Q: The target is a luciferase domain-containing protein from candidate-phyla bacteria, possibly just one domain of it. Its sequence is: MACARLSMAECRRSTPMSRRFRGMGKGRKTRRALERGGAGPAQQINEAVADWPSVRITPMFGRWGYFVGETLFACFPLRQKERDLWVRLTPDDQRRALVDTRIRPHRRFSRRGWVELDVEGAEDLGRAVRWLRRAYAAATRRPPDATAADR

The starting design is a 71-residue minibinder: EEDLEEFIEFLRIRLGKVDEKKLEKVARKFLREARKYLKKEGLSPDDLSYAMLPYLENVKELIKKVKKELQ

This is the structural model for those sequences.
Amino acid sequence: MACARLSMAECRRSTPMSRRFRGMGKGRKTRRALERGGAGPAQQINEAVADWPSVRITPMFGRWGYFVGETLFACFPLRQKERDLWVRLTPDDQRRALVDTRIRPHRRFSRRGWVELDVEGAEDLGRAVRWLRRAYAAATRRPPDATAADR
Amino acid sequence: EEDLEEFIEFLRIRLGKVDEKKLEKVARKFLREARKYLKKEGLSPDDLSYAMLPYLENVKELIKKVKKELQ
Repeated sequence: MACARLSMAECRRSTPMSRRFRGMGKGRKTRRALERGGAGPAQQINEAVADWPSVRITPMFGRWGYFVGETLFACFPLRQKERDLWVRLTPDDQRRALVDTRIRPHRRFSRRGWVELDVEGAEDLGRAVRWLRRAYAAATRRPPDATAADR
Repeated sequence: EEDLEEFIEFLRIRLGKVDEKKLEKVARKFLREARKYLKKEGLSPDDLSYAMLPYLENVKELIKKVKKELQ
């Protein structure tokens, strides 16, 4: 449960820094944050996939985890130090993705279909969403409990 | 620490009613082993996703292992 509550928040304490011209209300602060439109890559990815059927977005171990049902299909760092999106693809899509030099086999999990690509700016985001859609499609076709024998 | 709390919540949602002290102990054990693996592989101990990805790919198997440890 990663929700803020309490708000110690919102602390209410207004800042004294420029009292004279400040309007009132917390709503202004929240609105300005939204209006900046400069959401980081993680937020942009989250917004791009959030309404896909059955998608769940959960923070896990320093990364956002992107699940459809119980199947993980991607993850992306929470922190700005790293920008590598991990995406799980079918073997065919993985081969196709790796033709692009901006996409790399996952350092440790390439045999499981994973690739990495960096998402830093708007041009990267469009590419990322395309491969995220492929990963999502693959995950919806994969059996939820892959007991190997049952294919 | 935030990783522990997130892992406990991930597990709690899927286990339902459990002894909270035992759950925390088991979760700490999993994270400790994950960090040992990271160190052995020359990775930062903060990169838990490298150690935990195989578990996240197969959540049912992870839950089975956790249930065994809770006994």

Where does it sit?

A: Mostly on the target's strands and loops, where nonpolar M60, F61, W86, F109 and W114 lie among arginines such as R88, R108 and R112. All structures and outcomes here are computed, and none is measured in a lab.

Q: The binder's Y50 rests against the target's W86, H106 and R108. What does Y50G do?

A: That mutant is predicted to bind worse than the start. Glycine only grazes the target, the binder shifts, and its E41 loses a salt bridge to R108. Removing the side chain probably takes away supporting packing.

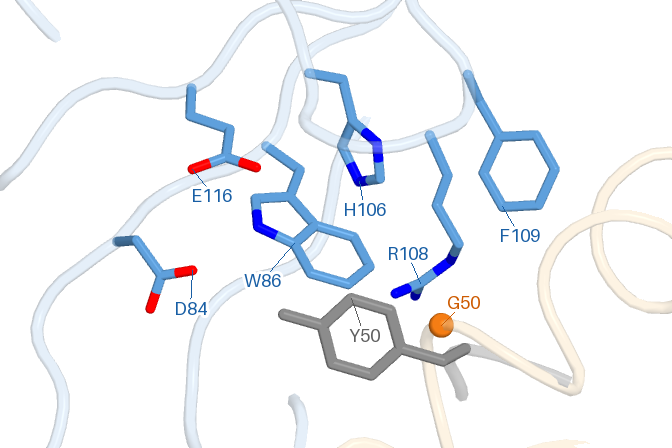
Y50G, with the old side chain in gray, the new residue in orange, and target residues including W86, H106 and R108 in blue. Dashes in these pictures mark polar contacts in a single prediction; only those that persist from model to model count as bonds in the text.

Q: The binder's F7 touches target F61, and its L53 touches target W86, F109 and W114. What about F7M with L53K?

A: The pair is predicted to bind far worse, with no reliable placement on the target. Burying lysine's charge among aromatic rings is a plausible cause, but the two edits cannot be separated.

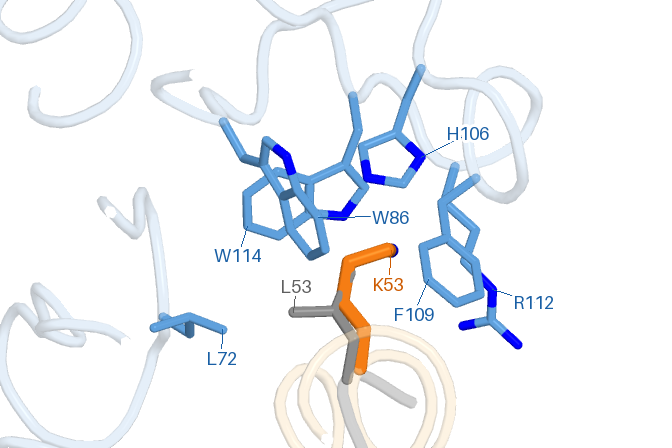
L53K, overlaid on the earlier design's pose, with target W86, F109 and W114.

Q: And P54K, where the binder's proline lies against target F109 and R112?

A: With lysine, the design is predicted to bind worse. K54 makes no lasting contact. A compact ring likely fits here better than a long, positive side chain beside an arginine.

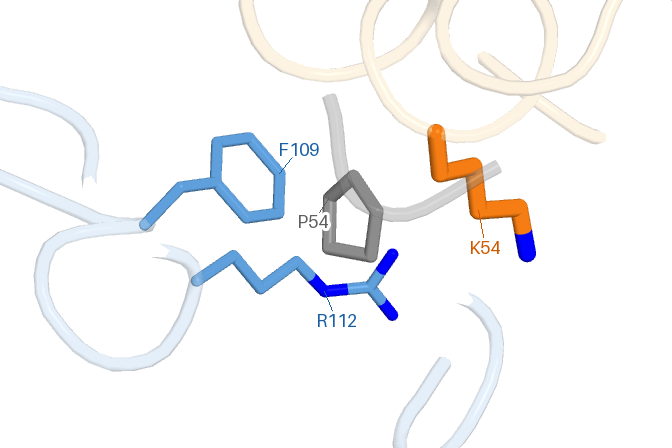
P54K beside target F109 and R112.

Q: Binder E41 forms a salt bridge with target R108. Binder E57 forms one with R112, packs against R88 and W114, and hydrogen-bonds to W114. How do E41I and E57K fare together?

A: This mutant is predicted to bind far worse, and its position becomes uncertain. Removing two negative charges and adding a positive one near arginines probably hurts, though neither edit can be blamed alone.

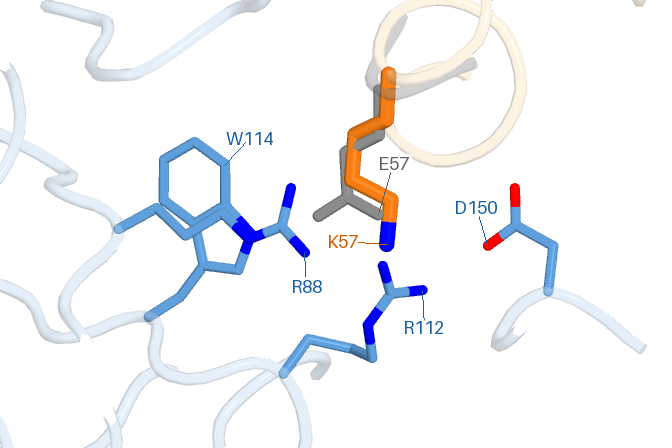
E57K with target R88, R112 and W114.

Q: What if E57D shortens that same acid, facing target R88, R112 and W114?

A: It is predicted to bind worse. Aspartate keeps those contacts and even adds a salt bridge to R88, while binder L43 loses touch with target R108. Reach may matter, but the local contacts do not explain the drop.

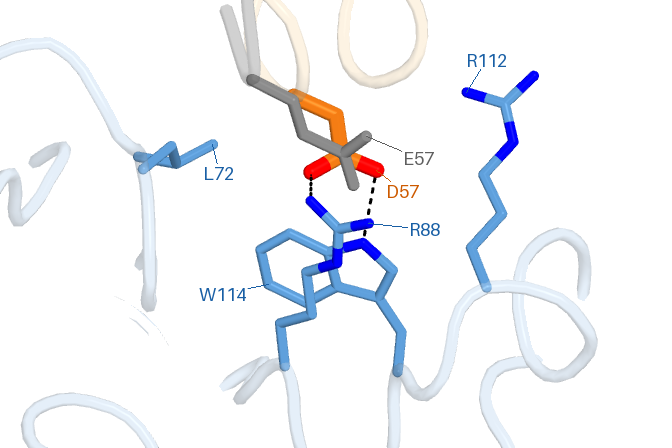
E57D among target L72, R88, R112 and W114.

Q: And removing that side chain with E57G?

A: The glycine mutant is also predicted to bind worse. It merely brushes target L72, R88 and P144, and binder L43 again leaves R108. Losing the salt bridge and hydrogen bond is the likely cost.

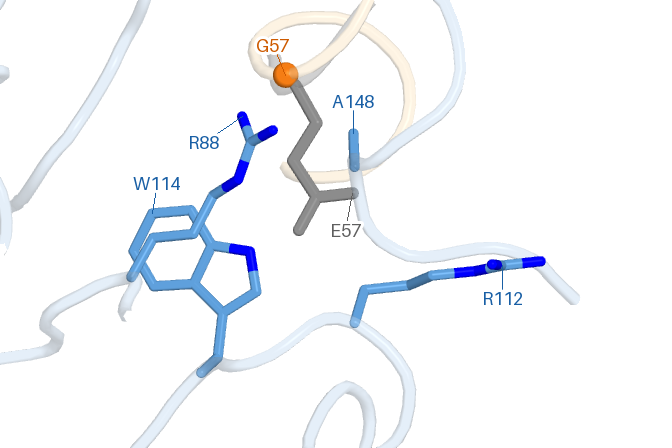
E57G near target R88, R112 and W114.

Q: Back at the binder tyrosine touching target W86, H106 and R108, what does Y50R do?

A: The result is predicted to bind worse. Arginine still meets W86 and forms salt bridges with target E82 and E116, but it sits near target R63 and R107. Repulsion and lost packing may outweigh the new pairs.

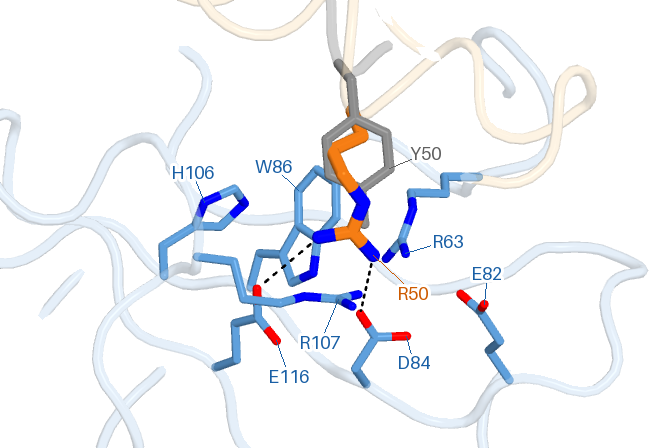
Y50R with target R63, E82, W86, R107 and E116.

Q: Suppose Y50K replaces that tyrosine, alongside E6Q, where the binder only skims target P59, M60 and F61?

A: Together they give a design predicted to bind worse. Q6 settles against P59, while K50 keeps only W86. Reduced packing at position 50 would fit the earlier mutants, although its effect is not isolated.

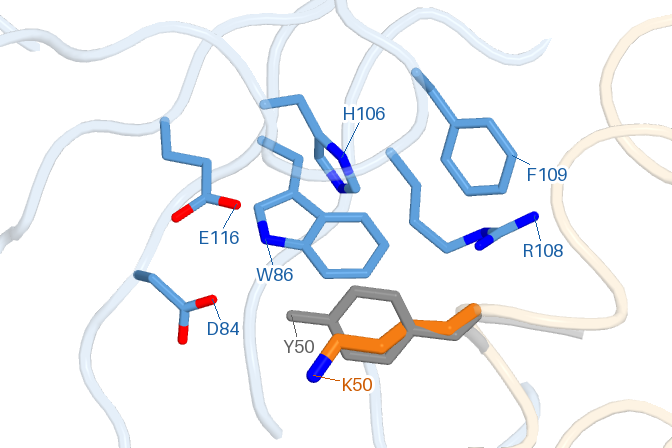
Y50K beside target W86, H106 and R108.

Q: Binder L56 lies on target M60 and F61, while E57 engages R88, R112 and W114. What comes of L56F plus E57I?

A: The combination is predicted to bind worse. F56 adds target F67 to its contacts, I57 retains only packing against W114, and the binder moves. The missing polar contacts may be responsible, so L56F alone remains an open question.

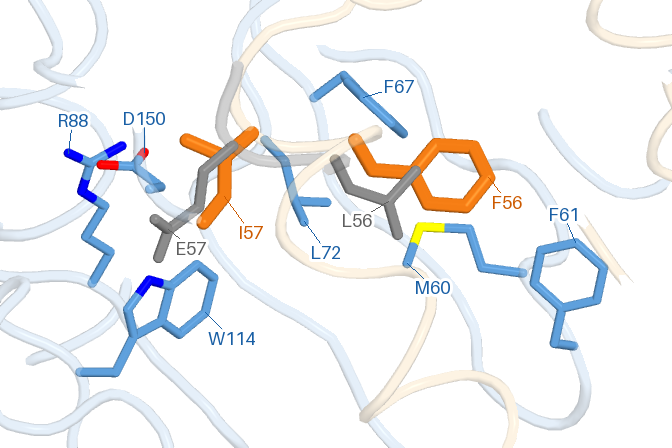
L56F and E57I with target M60, F61, F67, R88 and W114.

Q: Binder L48 also touches target F61. How does L48Q compare?

A: Glutamine yields a mutant predicted to bind worse. It still reaches F61, but a polar amide is probably a poorer partner for that ring than leucine.

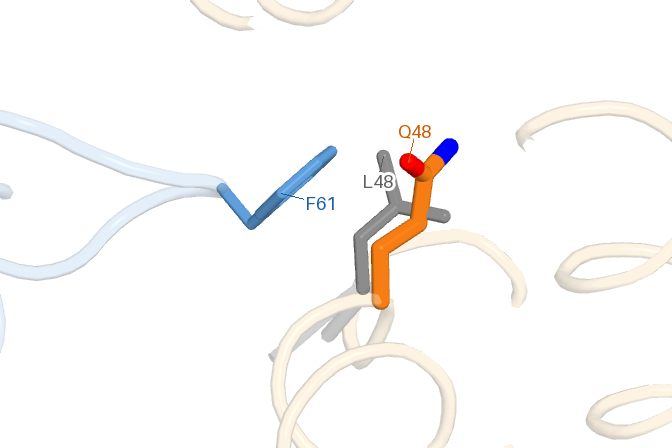
L48Q next to target F61.

Q: What about E41F, at the binder glutamate paired with target R108?

A: This one is predicted to bind worse. Phenylalanine lies against R108, but the salt bridge is gone and the binder repositions. That suggests the charge supplies something packing does not replace.

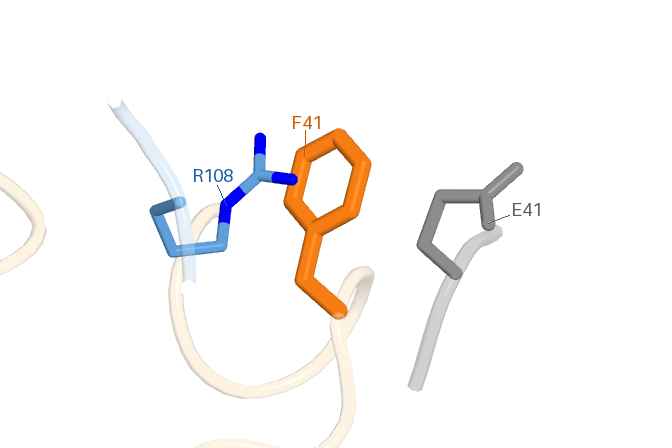
E41F next to target R108.

Q: Binder E9 has no stable target contact, and F10 touches target M60. What happens with E9K and F10V?

A: The double mutant is predicted to bind worse. Neither new residue holds a contact, and the binder's placement changes. Valine may be too short, or the added positive charge may be unwelcome at an arginine-rich site.

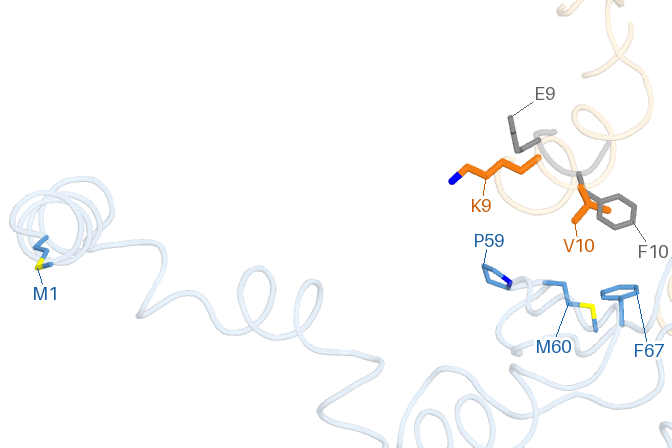
E9K and F10V with target P59, M60 and F67.

Q: And E57Q, which turns the binder acid facing target R88, R112 and W114 into an amide?

A: The neutral version is predicted to bind worse. Glutamine keeps the hydrogen bond to W114 but loses the salt bridge and packing, and binder L43 parts from target R108. Similar length without the charge seems insufficient.

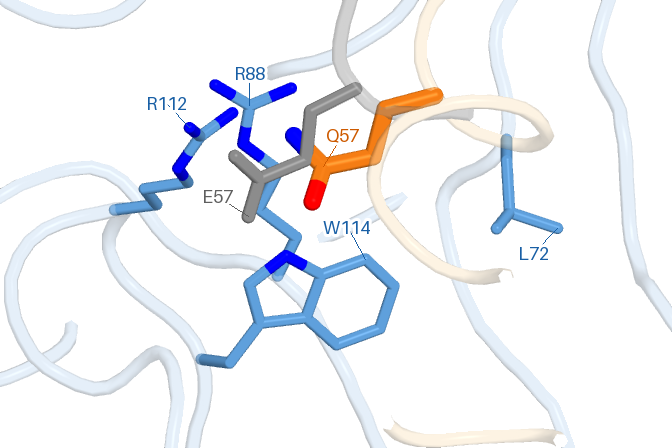
E57Q with target L72, R88, R112 and W114.

Q: So the start is still the best design so far. What does Y50I do at its contact with target W86, H106 and R108?

A: That mutant is predicted to bind better and becomes the best design so far. Isoleucine packs against target W86, R107 and R108. Binder E57 also gains a salt bridge to R88, packing against R112 and a backbone hydrogen bond with L72. A compact nonpolar side chain may preserve packing while letting the helix settle more closely.

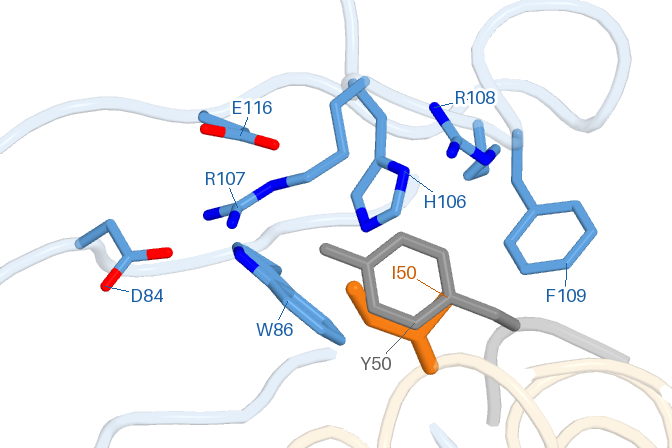
Y50I among target W86, H106, R107 and R108.

Q: With Y50I carried forward, binder K60 rests on target E70. What does K60V do?

A: The valine version is predicted to bind better, so the edit is kept. It touches both E70 and target P144. A short nonpolar side chain may fit more neatly than flexible lysine, though the contacts offer only a partial explanation.

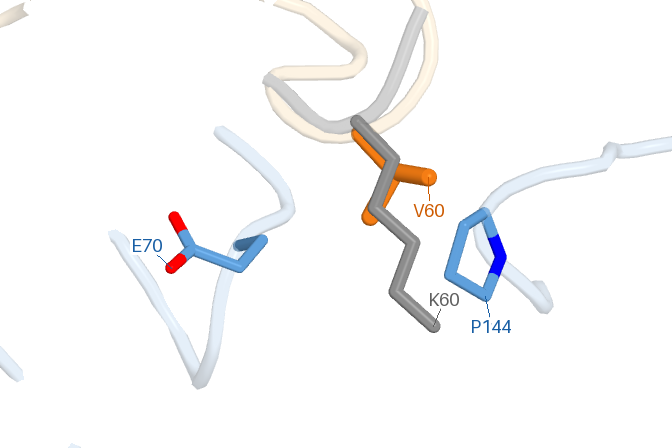
K60V beside target E70 and P144.

Q: In that design, binder D3 touches target F61, while binder E6 lies against M60 and hydrogen-bonds to the backbone of both. What about D3Y with E6S?

A: This pair is predicted to bind better, and both edits are kept. Y3 covers target F61 and G62, while S6 holds no stable contact. Aromatic packing may outweigh the lost hydrogen bonds, but neither edit can be credited alone.

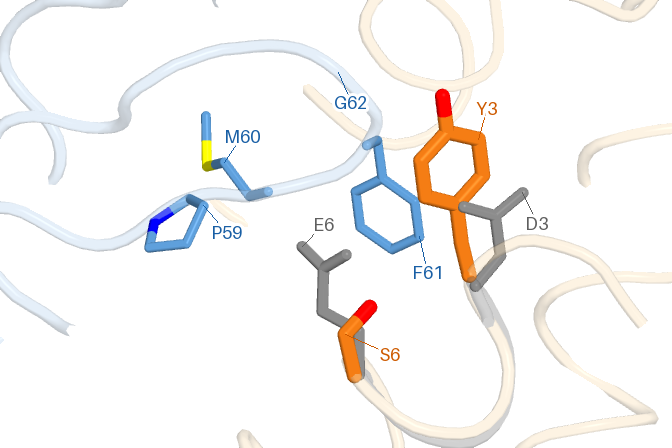
D3Y and E6S with target P59, M60, F61 and G62.

Q: Which design is best overall?

A: The one carrying D3Y, E6S, Y50I and K60V, which is predicted to bind far better than the start, with a confidently modelled interface: EEYLESFIEFLRIRLGKVDEKKLEKVARKFLREARKYLKKEGLSPDDLSIAMLPYLENVVELIKKVKKELQ

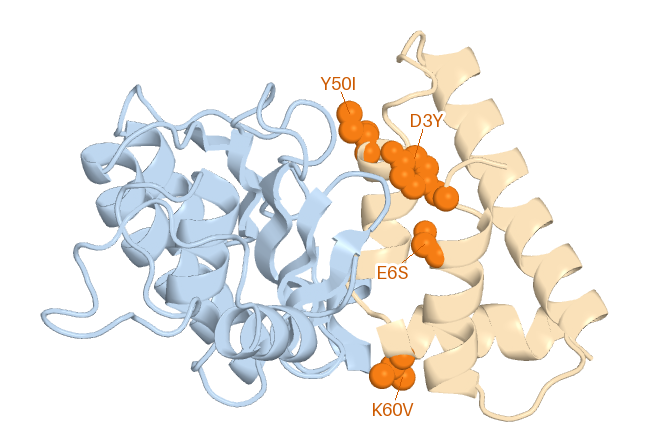
The final complex, with the target pale blue, the binder pale orange, and the side chains changed from the start as orange spheres.

Q: What does this target want from a binder?

A: The predictions favor nonpolar and aromatic side chains around target F61, supplied by binder Y3, F7, L31, L48, M52 and L56. They also favor compact nonpolar residues on the binder's third helix, I50, L53 and P54, across the patch formed by target W86, F109 and W114, and valine over lysine at binder position 60.

Glutamates suit the target's arginines, with binder E41 facing R108 and binder E57 facing R88 and R112, where both charge and length appear to matter. The changes to avoid are replacing those acids, stripping the side chain from position 50, making position 48 polar, and putting positive charge near the arginines, as at positions 50 and 54.